# Nanobody design review: a ribosome-associated protein from Peptococcaceae

The target is a ribosome-associated protein from Peptococcaceae: MTEKIRVPFRVKVQSEIRLDQFLKWANVSGSGGQSKMMIQSGMVKVNHVVETRRGKMLKDNDLVEVEGAGSFLVCQEV

The starting nanobody, numbered sequentially along its chain: QVQLQESGGGLVEAGGSLRLSCLGSGLDIRYFIMGWFRQAPGKEREFVASISSSGGTTNYADSVKGRFTISRDNAKNTVYLQMSSLKPEDTAVYYCAGLSARRSPVWGQGTQVTVSS

Modelled complex:
Amino acid sequence: MTEKIRVPFRVKVQSEIRLDQFLKWANVSGSGGQSKMMIQSGMVKVNHVVETRRGKMLKDNDLVEVEGAGSFLVCQEV
Amino acid sequence: QVQLQESGGGLVEAGGSLRLSCLGSGLDIRYFIMGWFRQAPGKEREFVASISSSGGTTNYADSVKGRFTISRDNAKNTVYLQMSSLKPEDTAVYYCAGLSARRSPVWGQGTQVTVSS
Repeated sequence: MTEKIRVPFRVKVQSEIRLDQFLKWANVSGSGGQSKMMIQSGMVKVNHVVETRRGKMLKDNDLVEVEGAGSFLVCQEV
Repeated sequence: QVQLQESGGGLVEAGGSLRLSCLGSGLDIRYFIMGWFRQAPGKEREFVASISSSGGTTNYADSVKGRFTISRDNAKNTVYLQMSSLKPEDTAVYYCAGLSARRSPVWGQGTQVTVSS
């Protein structure tokens, strides 16, 4: 399989945001409950490491990867 | 329209074992992260175990690590949950789920597991 460089979707957020909130904000999930299930099931990586904690606080420039949906770059606005 | 069918539940003594099965009767499980969830009376549904679409990665709730094993058999379009060293606290309805991004989860009907002390 040919490796491709993919540019992550840039997602603007107003402040610090929890991983579960981020997935809903980025329209990757439809609810907090769905976000929880996705995170607990190992669908989500933060900075290339599987993250199973729904309350993980995301920082500016964190890379969120979601199986089947692509990569999302956290862009914190101040 | 049933897409996932659980089986293998029942009554078992503490310390015993059960194997749950989840047949993808209307769903090709190869394209989904497959998971097991459980719900005890009066409690919210909780995560138990998951297995990636490739089969290479598994995750477990802390309460079941070392006792439960999730696996998949693509030839039979089936996911399994091998449960051992069962405790009364494991008593619940167990649900199979197919998970993918941007789509609602696909749920099975559930199978009751009752662990007697």

All structures and binding outcomes here are computational predictions, and none has been measured.

## Variant 1

Ser50Asn + Ser53Val is predicted to weaken binding relative to the starting design. In the binder's CDR2, Ser50 rests against target Ser41 and hydrogen-bonds to its backbone, while Ser53 only grazes target Glu67. The longer asparagine may not fit where serine makes that bond, but the variant has no reliable pose to confirm this.

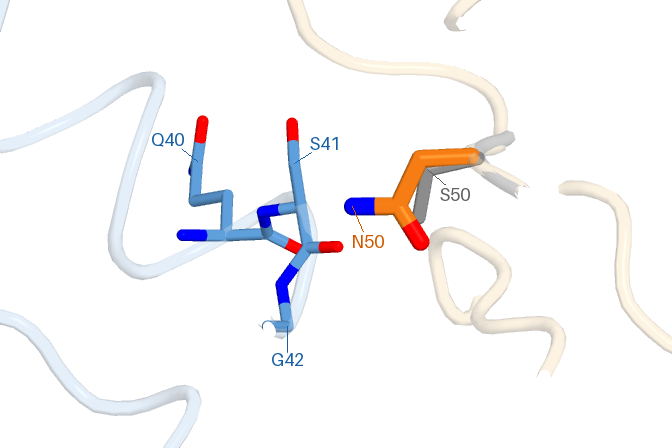
Ser50Asn overlaid on the earlier pose, with the old side chain gray, the new one orange, and target Gln40, Ser41 and Gly42 blue. Dashes in these pictures mark polar contacts in a single prediction; the text goes by what most predictions agree on, which may be fewer bonds.

## Variant 2

Ser50Asn + Ser104Leu also ranks below the start. Ser104, in CDR3, originally just brushes target Gln34, and the new contacts are uncertain. Ser50Asn is common to both variants so far, which makes it a suspect without isolating it.

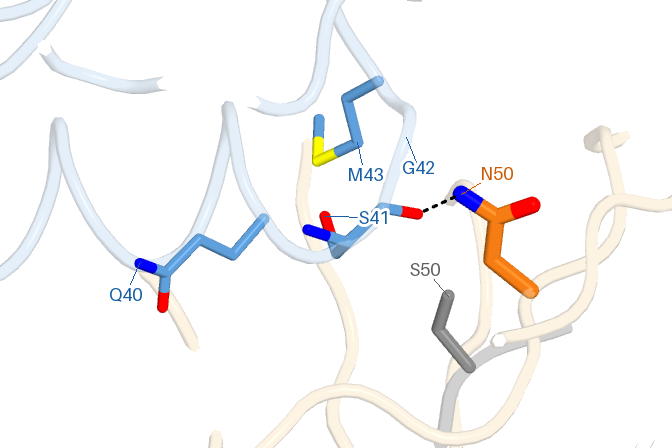
Ser50Asn beside target Gln40, Ser41, Gly42 and Met43.

## Variant 3

With Asn59Asp + Ser100Tyr, computed binding goes down. Binder Asn59 lightly touches target Gln40, Ser41, Gly42 and Thr52, and binder Ser100 skims target Gln34 and Met43. The swaps add a negative charge and a large ring, but the model cannot place the variant confidently, so the cause stays open.

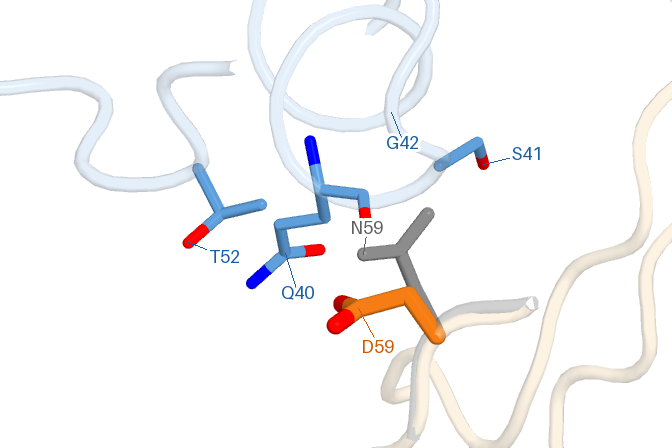
Asn59Asp overlaid on the earlier pose, near target Gln40, Ser41, Gly42 and Thr52.

## Variant 4

Ile33Tyr + Ala101Arg + Arg102Met + Pro105Ser is expected to hurt. In CDR1, Ile33 lies against target Met43 and Glu67. In CDR3, Ala101 and Arg102 meet target Ala69, Arg102 pairs backbones with target Val28, and Pro105 covers target Met37. All these residues change together and no dependable pose results, so no single swap can be blamed.

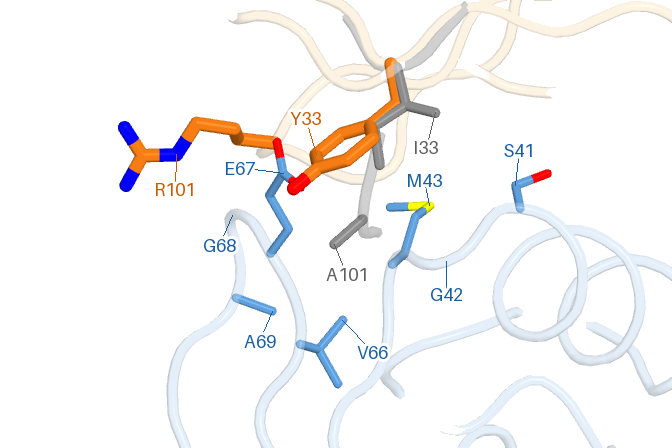
Ile33Tyr and Ala101Arg overlaid on the earlier pose, near target Met43, Glu67 and Ala69.

## Variant 5

Ser50Gly + Ser53Asn + Asn59Asp + Leu99Tyr ranks worse than the start. Glycine removes the hydroxyl that bonds to target Ser41. Tyrosine brings a larger, more polar group to CDR3 position 99, where leucine sits loosely by target Met37, Ser41 and Met43. Either could be costly, though the new geometry is unresolved.

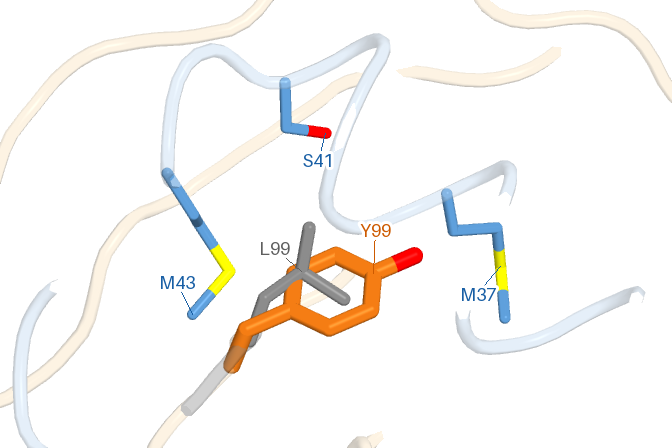
Leu99Tyr overlaid on the earlier pose, by target Met37, Ser41 and Met43.

## Variant 6

Ile33Arg + Ser50Met + Ala101Met + Arg102Leu lowers computed binding. Judged from the starting contacts, it puts a charge beside the nonpolar target Met43, removes the hydroxyl facing target Ser41 and adds bulk at binder position 101. These are only possible causes, since its own pose is unreliable.

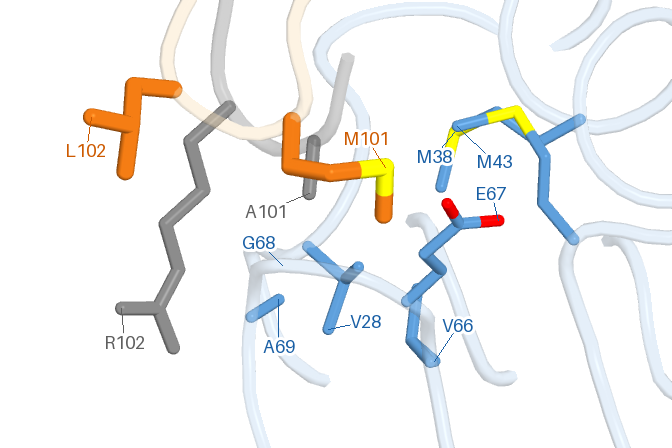
Ala101Met and Arg102Leu near target Val28, Met38, Met43 and Ala69.

## Variant 7

Ser53Thr + Leu99Tyr + Ser100Asp + Ala101Val is predicted to weaken binding. It rewrites the CDR3 stretch facing target Gln34, Met37, Met43 and Ala69. Larger side chains may crowd this mostly nonpolar surface, but there is no trustworthy pose to check.

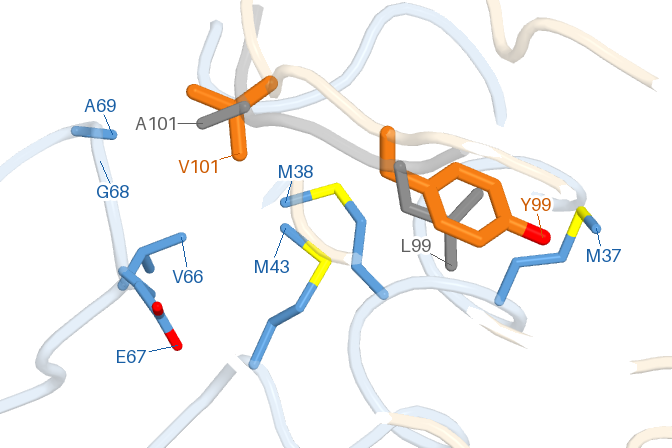
Ala101Val and Leu99Tyr near target Met37, Met38, Met43 and Ala69.

## Variant 8

Ile33Val + Ser50Thr + Ser53Glu + Ser104Thr ranks lower than the start. Most of these swaps are conservative, but Ser53Glu introduces an acid where serine lay near target Glu67. Charge repulsion is plausible, although the variant's placement is too uncertain to show it.

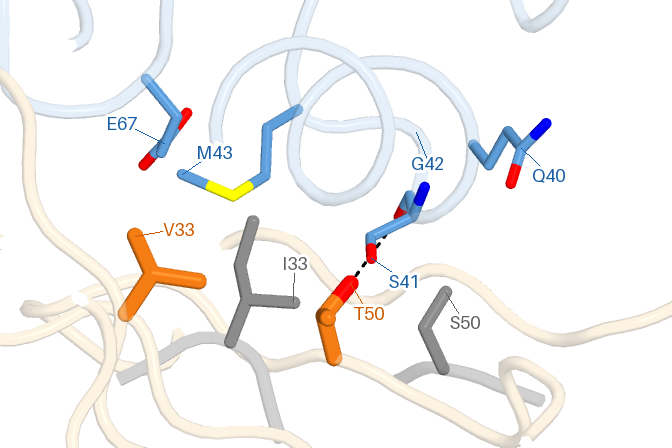
Ile33Val and Ser50Thr near target Ser41, Met43 and Glu67.

## Variant 9

Ile33Asn + Ser50Tyr is expected to hurt, leaving the start as the best design so far. A polar amide replaces the hydrocarbon against target Met43, and a bulky ring replaces the serine against target Ser41. Both look like poor chemical matches, and the model settles on no clear pose.

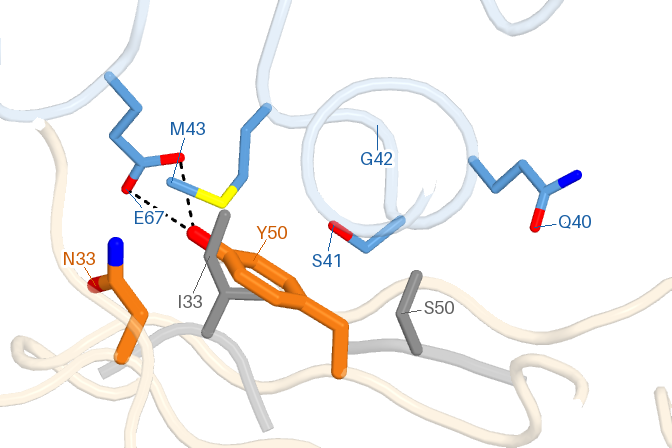
Ser50Tyr and Ile33Asn near target Gln40, Ser41, Met43 and Glu67.

## Variant 10

Ile33Ala + Arg102Tyr is predicted to strengthen binding and becomes the best design so far. Binder Ala33 keeps the contact with target Met43 and gives up the one with Glu67. Binder Tyr102 retains the backbone hydrogen bond to target Val28 and the contact with Ala69, and now also lies against Asn27 and Val28. Elsewhere, binder Leu99 gains packing against target Met37, and binder Pro105 against target Gln34.

A flat ring probably covers these target loops better than a flexible, charged arginine. The smaller alanine may also let CDR3 settle closer, and the two contributions cannot be separated.

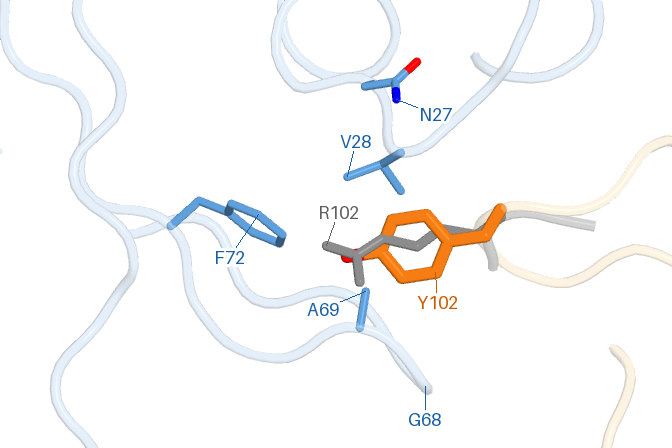
Arg102Tyr among target Asn27, Val28, Gly68, Ala69 and Phe72.

## Variant 11

Adding Ser52Leu + Ala101Pro sends computed binding sharply up, and both swaps are carried forward. Binder Ser52 touched target Gly42 and shared a backbone hydrogen bond with Ser41. Leucine trades that bond for broader packing across target Gly42, Met43 and Glu67. Binder Ala101 had only glancing contacts in the preceding design, whereas proline sits against target Gly68 and Ala69. The backbone of binder Ser54 also gains a hydrogen bond to target Glu67, and binder Asn59 now presses against target Ser41.

Leucine likely buries more of the methionine patch, while proline may stiffen CDR3 in a shape that suits the target loop. The credit belongs to the pair.

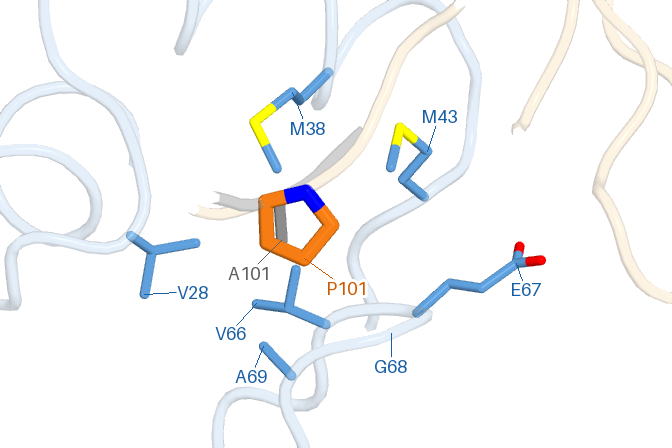
Ala101Pro near target Val28, Met38, Met43 and the stretch from Val66 to Ala69.

## Variant 12

Ser50Gly + Ser53Asp + Asn59Ser + Arg103Leu ranks worse than variant 11. Binder positions 50 and 59 both lose their hydrogen bonds to the backbone of target Ser41. Binder Ser53 had been hydrogen-bonding to target Glu67, and aspartate instead sets a like charge beside it. Binder Leu52 also loses its packing with target Gly42 and Glu67, and binder Ser54 its backbone bond to Glu67.

Binder Leu103 keeps arginine's backbone bond to target Gln34, so the contacts suggest that the cost lies in CDR2.

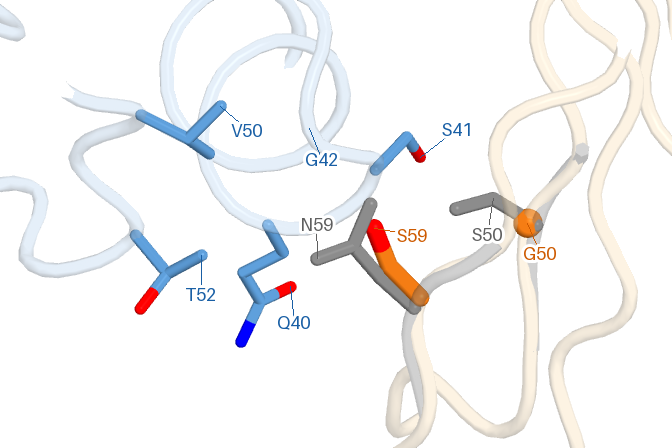
Asn59Ser and Ser50Gly near target Gln40, Ser41, Gly42 and Thr52.

## Variant 13

Leu52Thr + Pro101Phe is predicted to weaken binding greatly, so variant 11 stands. No convincing pose emerges. Threonine probably lacks leucine's reach across target Gly42, Met43 and Glu67, while phenylalanine removes proline's backbone constraint and needs more room beside target Gly68 and Ala69.

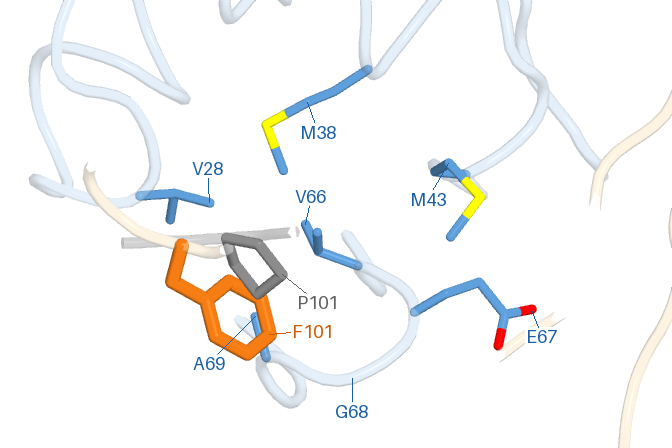
Pro101Phe near target Val28, Met38, Gly68 and Ala69.

## Variant 14

Asp28Thr + Ser53Met + Asn59Arg + Ser100Ala ranks higher than variant 11 and becomes the best design so far. Binder Met53 keeps the backbone bond to target Glu67 and replaces serine's side-chain bond with packing. Binder Arg59 gives up asparagine's contacts with target Ser41, instead bonding to the backbone of Gln40 and lying against target Thr52. Both longer side chains may help by covering surface the shorter ones cannot reach.

Binder Ala100 preserves the backbone bond to target Gln34, and CDR1 position 28 makes no lasting contact before or after. The visible changes are in CDR2, though no swap is tested alone.

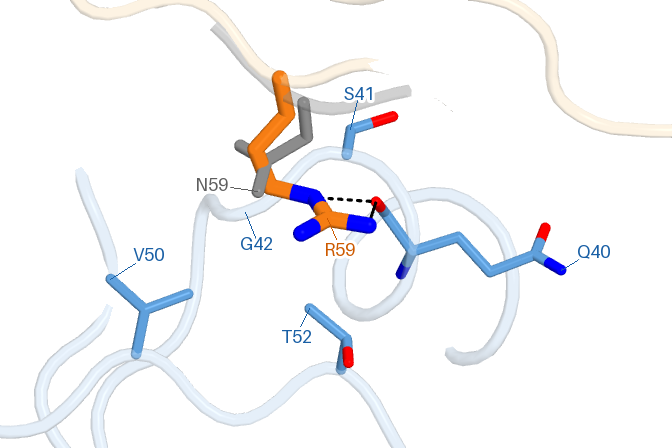
Asn59Arg near target Gln40, Ser41, Val50 and Thr52.

## Variant 15

Met53Tyr + Arg103Ser brings computed binding down from variant 14. Binder Tyr53 still leans on target Glu67 but loses the backbone hydrogen bond to it, perhaps because the ring shifts the loop. Binder Ser103 keeps the backbone bond to target Gln34, although losing arginine's charge could also matter.

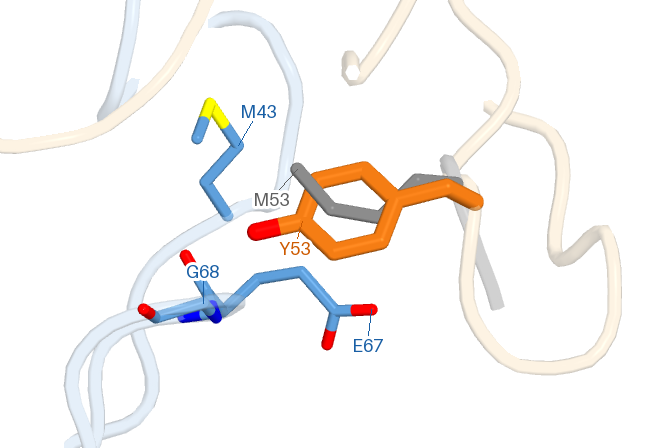
Met53Tyr beside target Met43, Glu67 and Gly68.

## Variant 16

Leu52Ile + Leu99Phe ranks far below variant 14. Binder Ile52 holds on to target Glu67 but loses Gly42 and Met43, and binder Phe99 keeps target Met37 but also loses Met43. The losses spread: binder Phe47 no longer packs against target Ser41, nor binder Pro105 against target Met37, and binder Ala100 loses its bond to target Gln34.

Both swaps remain hydrophobic, so shape is the likely problem. Branching near the backbone or a rigid ring may change how the whole binder sits.

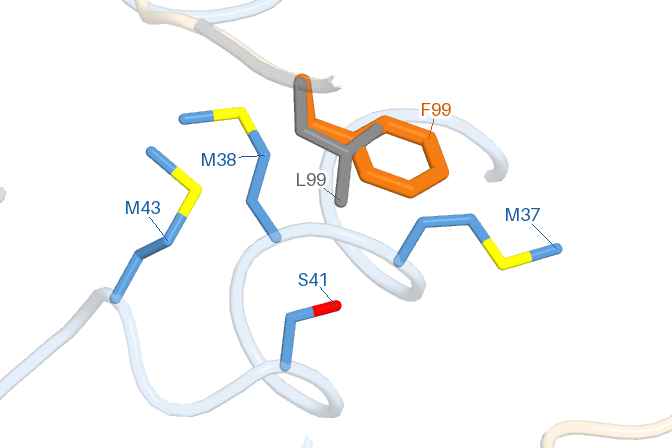
Leu99Phe among target Met37, Met38, Ser41 and Met43.

## Variant 17

Met53Ser + Arg59Asn + Leu99Pro + Ala100Ser is expected to hurt badly, and its pose is uncertain. Three swaps restore residues that variant 11 accommodates, so suspicion falls on Leu99Pro. Proline probably cannot span target Met37 and Met43 as leucine does, and it may distort the base of CDR3.

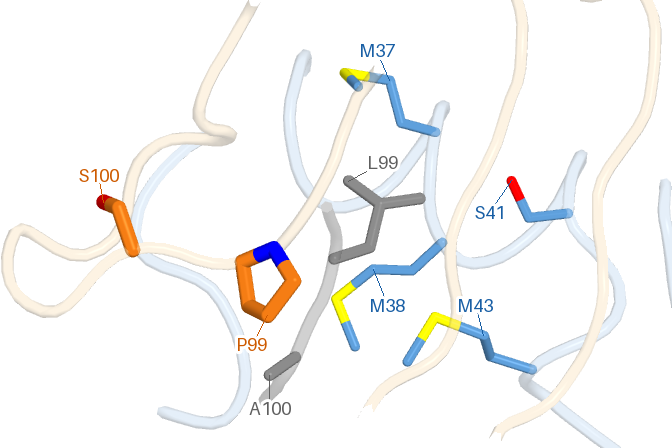
Leu99Pro and Ala100Ser overlaid on the earlier pose, near target Met37, Met38, Ser41 and Met43.

## Variant 18

With Arg59Asn + Pro101Gly, computed binding falls steeply from variant 14. Binder Asn59 returns to target Ser41, leaving Gln40 and Thr52. Binder Gly101 makes only faint contacts where proline sat against target Gly68 and Ala69, and binder Ala100 loses its backbone bond to target Gln34. Since Asn59 is tolerated in variant 11, a looser, less well packed CDR3 is the likelier main cause.

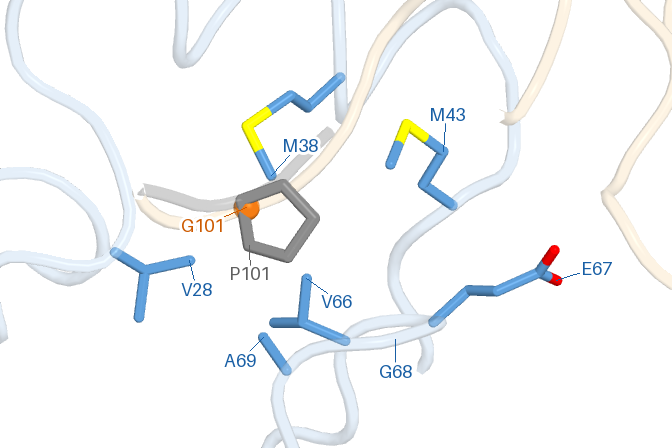
Pro101Gly near target Val28, Met38, Met43, Gly68 and Ala69.

## Variant 19

Leu99Val + Ala100Tyr + Pro101Tyr + Tyr102Ile ranks far worse than variant 14. Binder Ile102 keeps the backbone bond to target Val28 but loses the ring's packing with Asn27, Val28 and Ala69. The other swapped positions retain their contacts, and binder Val99 even adds target Met38. Losing the ring at 102 and the rigidity at 101 may both contribute, but the contacts only partly explain so large a drop.

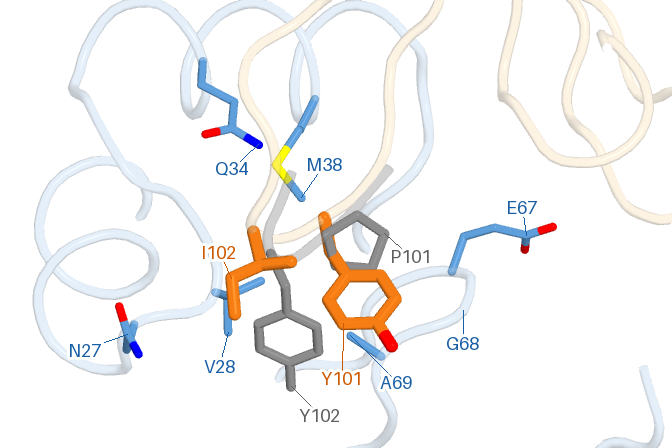
Pro101Tyr and Tyr102Ile near target Asn27, Val28, Gly68 and Ala69.

## The final design and what the target favors

Variant 14 is the best overall and ranks far above the start, with a confidently predicted interface. It carries Asp28Thr + Ile33Ala + Ser52Leu + Ser53Met + Asn59Arg + Ser100Ala + Ala101Pro + Arg102Tyr.

Its sequence: QVQLQESGGGLVEAGGSLRLSCLGSGLTIRYFAMGWFRQAPGKEREFVASILMSGGTTRYADSVKGRFTISRDNAKNTVYLQMSSLKPEDTAVYYCAGLAPYRSPVWGQGTQVTVSS

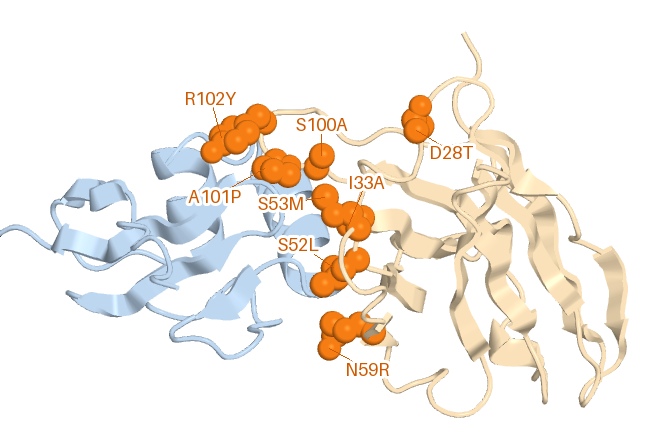
The final complex, with the target pale blue, the binder pale orange and side chains that differ from the start as orange spheres.

The predictions favor closely fitted nonpolar side chains over target Met37 and Met43. On the binder, that means a small Ala33 and leucines at 52 and 99, supported by Pro105 and framework Phe37 and Trp107. Against the target loops bearing Val28 and Ala69, they favor a rigid proline at binder position 101 and an aromatic tyrosine at 102.

Hydrogen bonds surround this packing. Binder Ser50 offers a small hydroxyl to the backbone of target Ser41, and binder Arg59 a long donor to the backbone of target Gln40, with framework Phe47 resting against both target residues. Binder Met53 and Ser54 engage target Glu67, while binder positions 100 and 103 hold target Gln34 through their backbones.

Because every swap comes with others, the cautions are inferences. The predictions argue against replacing binder Ser50, placing an acid at 53 beside target Glu67, using threonine or isoleucine at 52, putting an aromatic or proline at 99, and exchanging Pro101 for either glycine or a bulky side chain.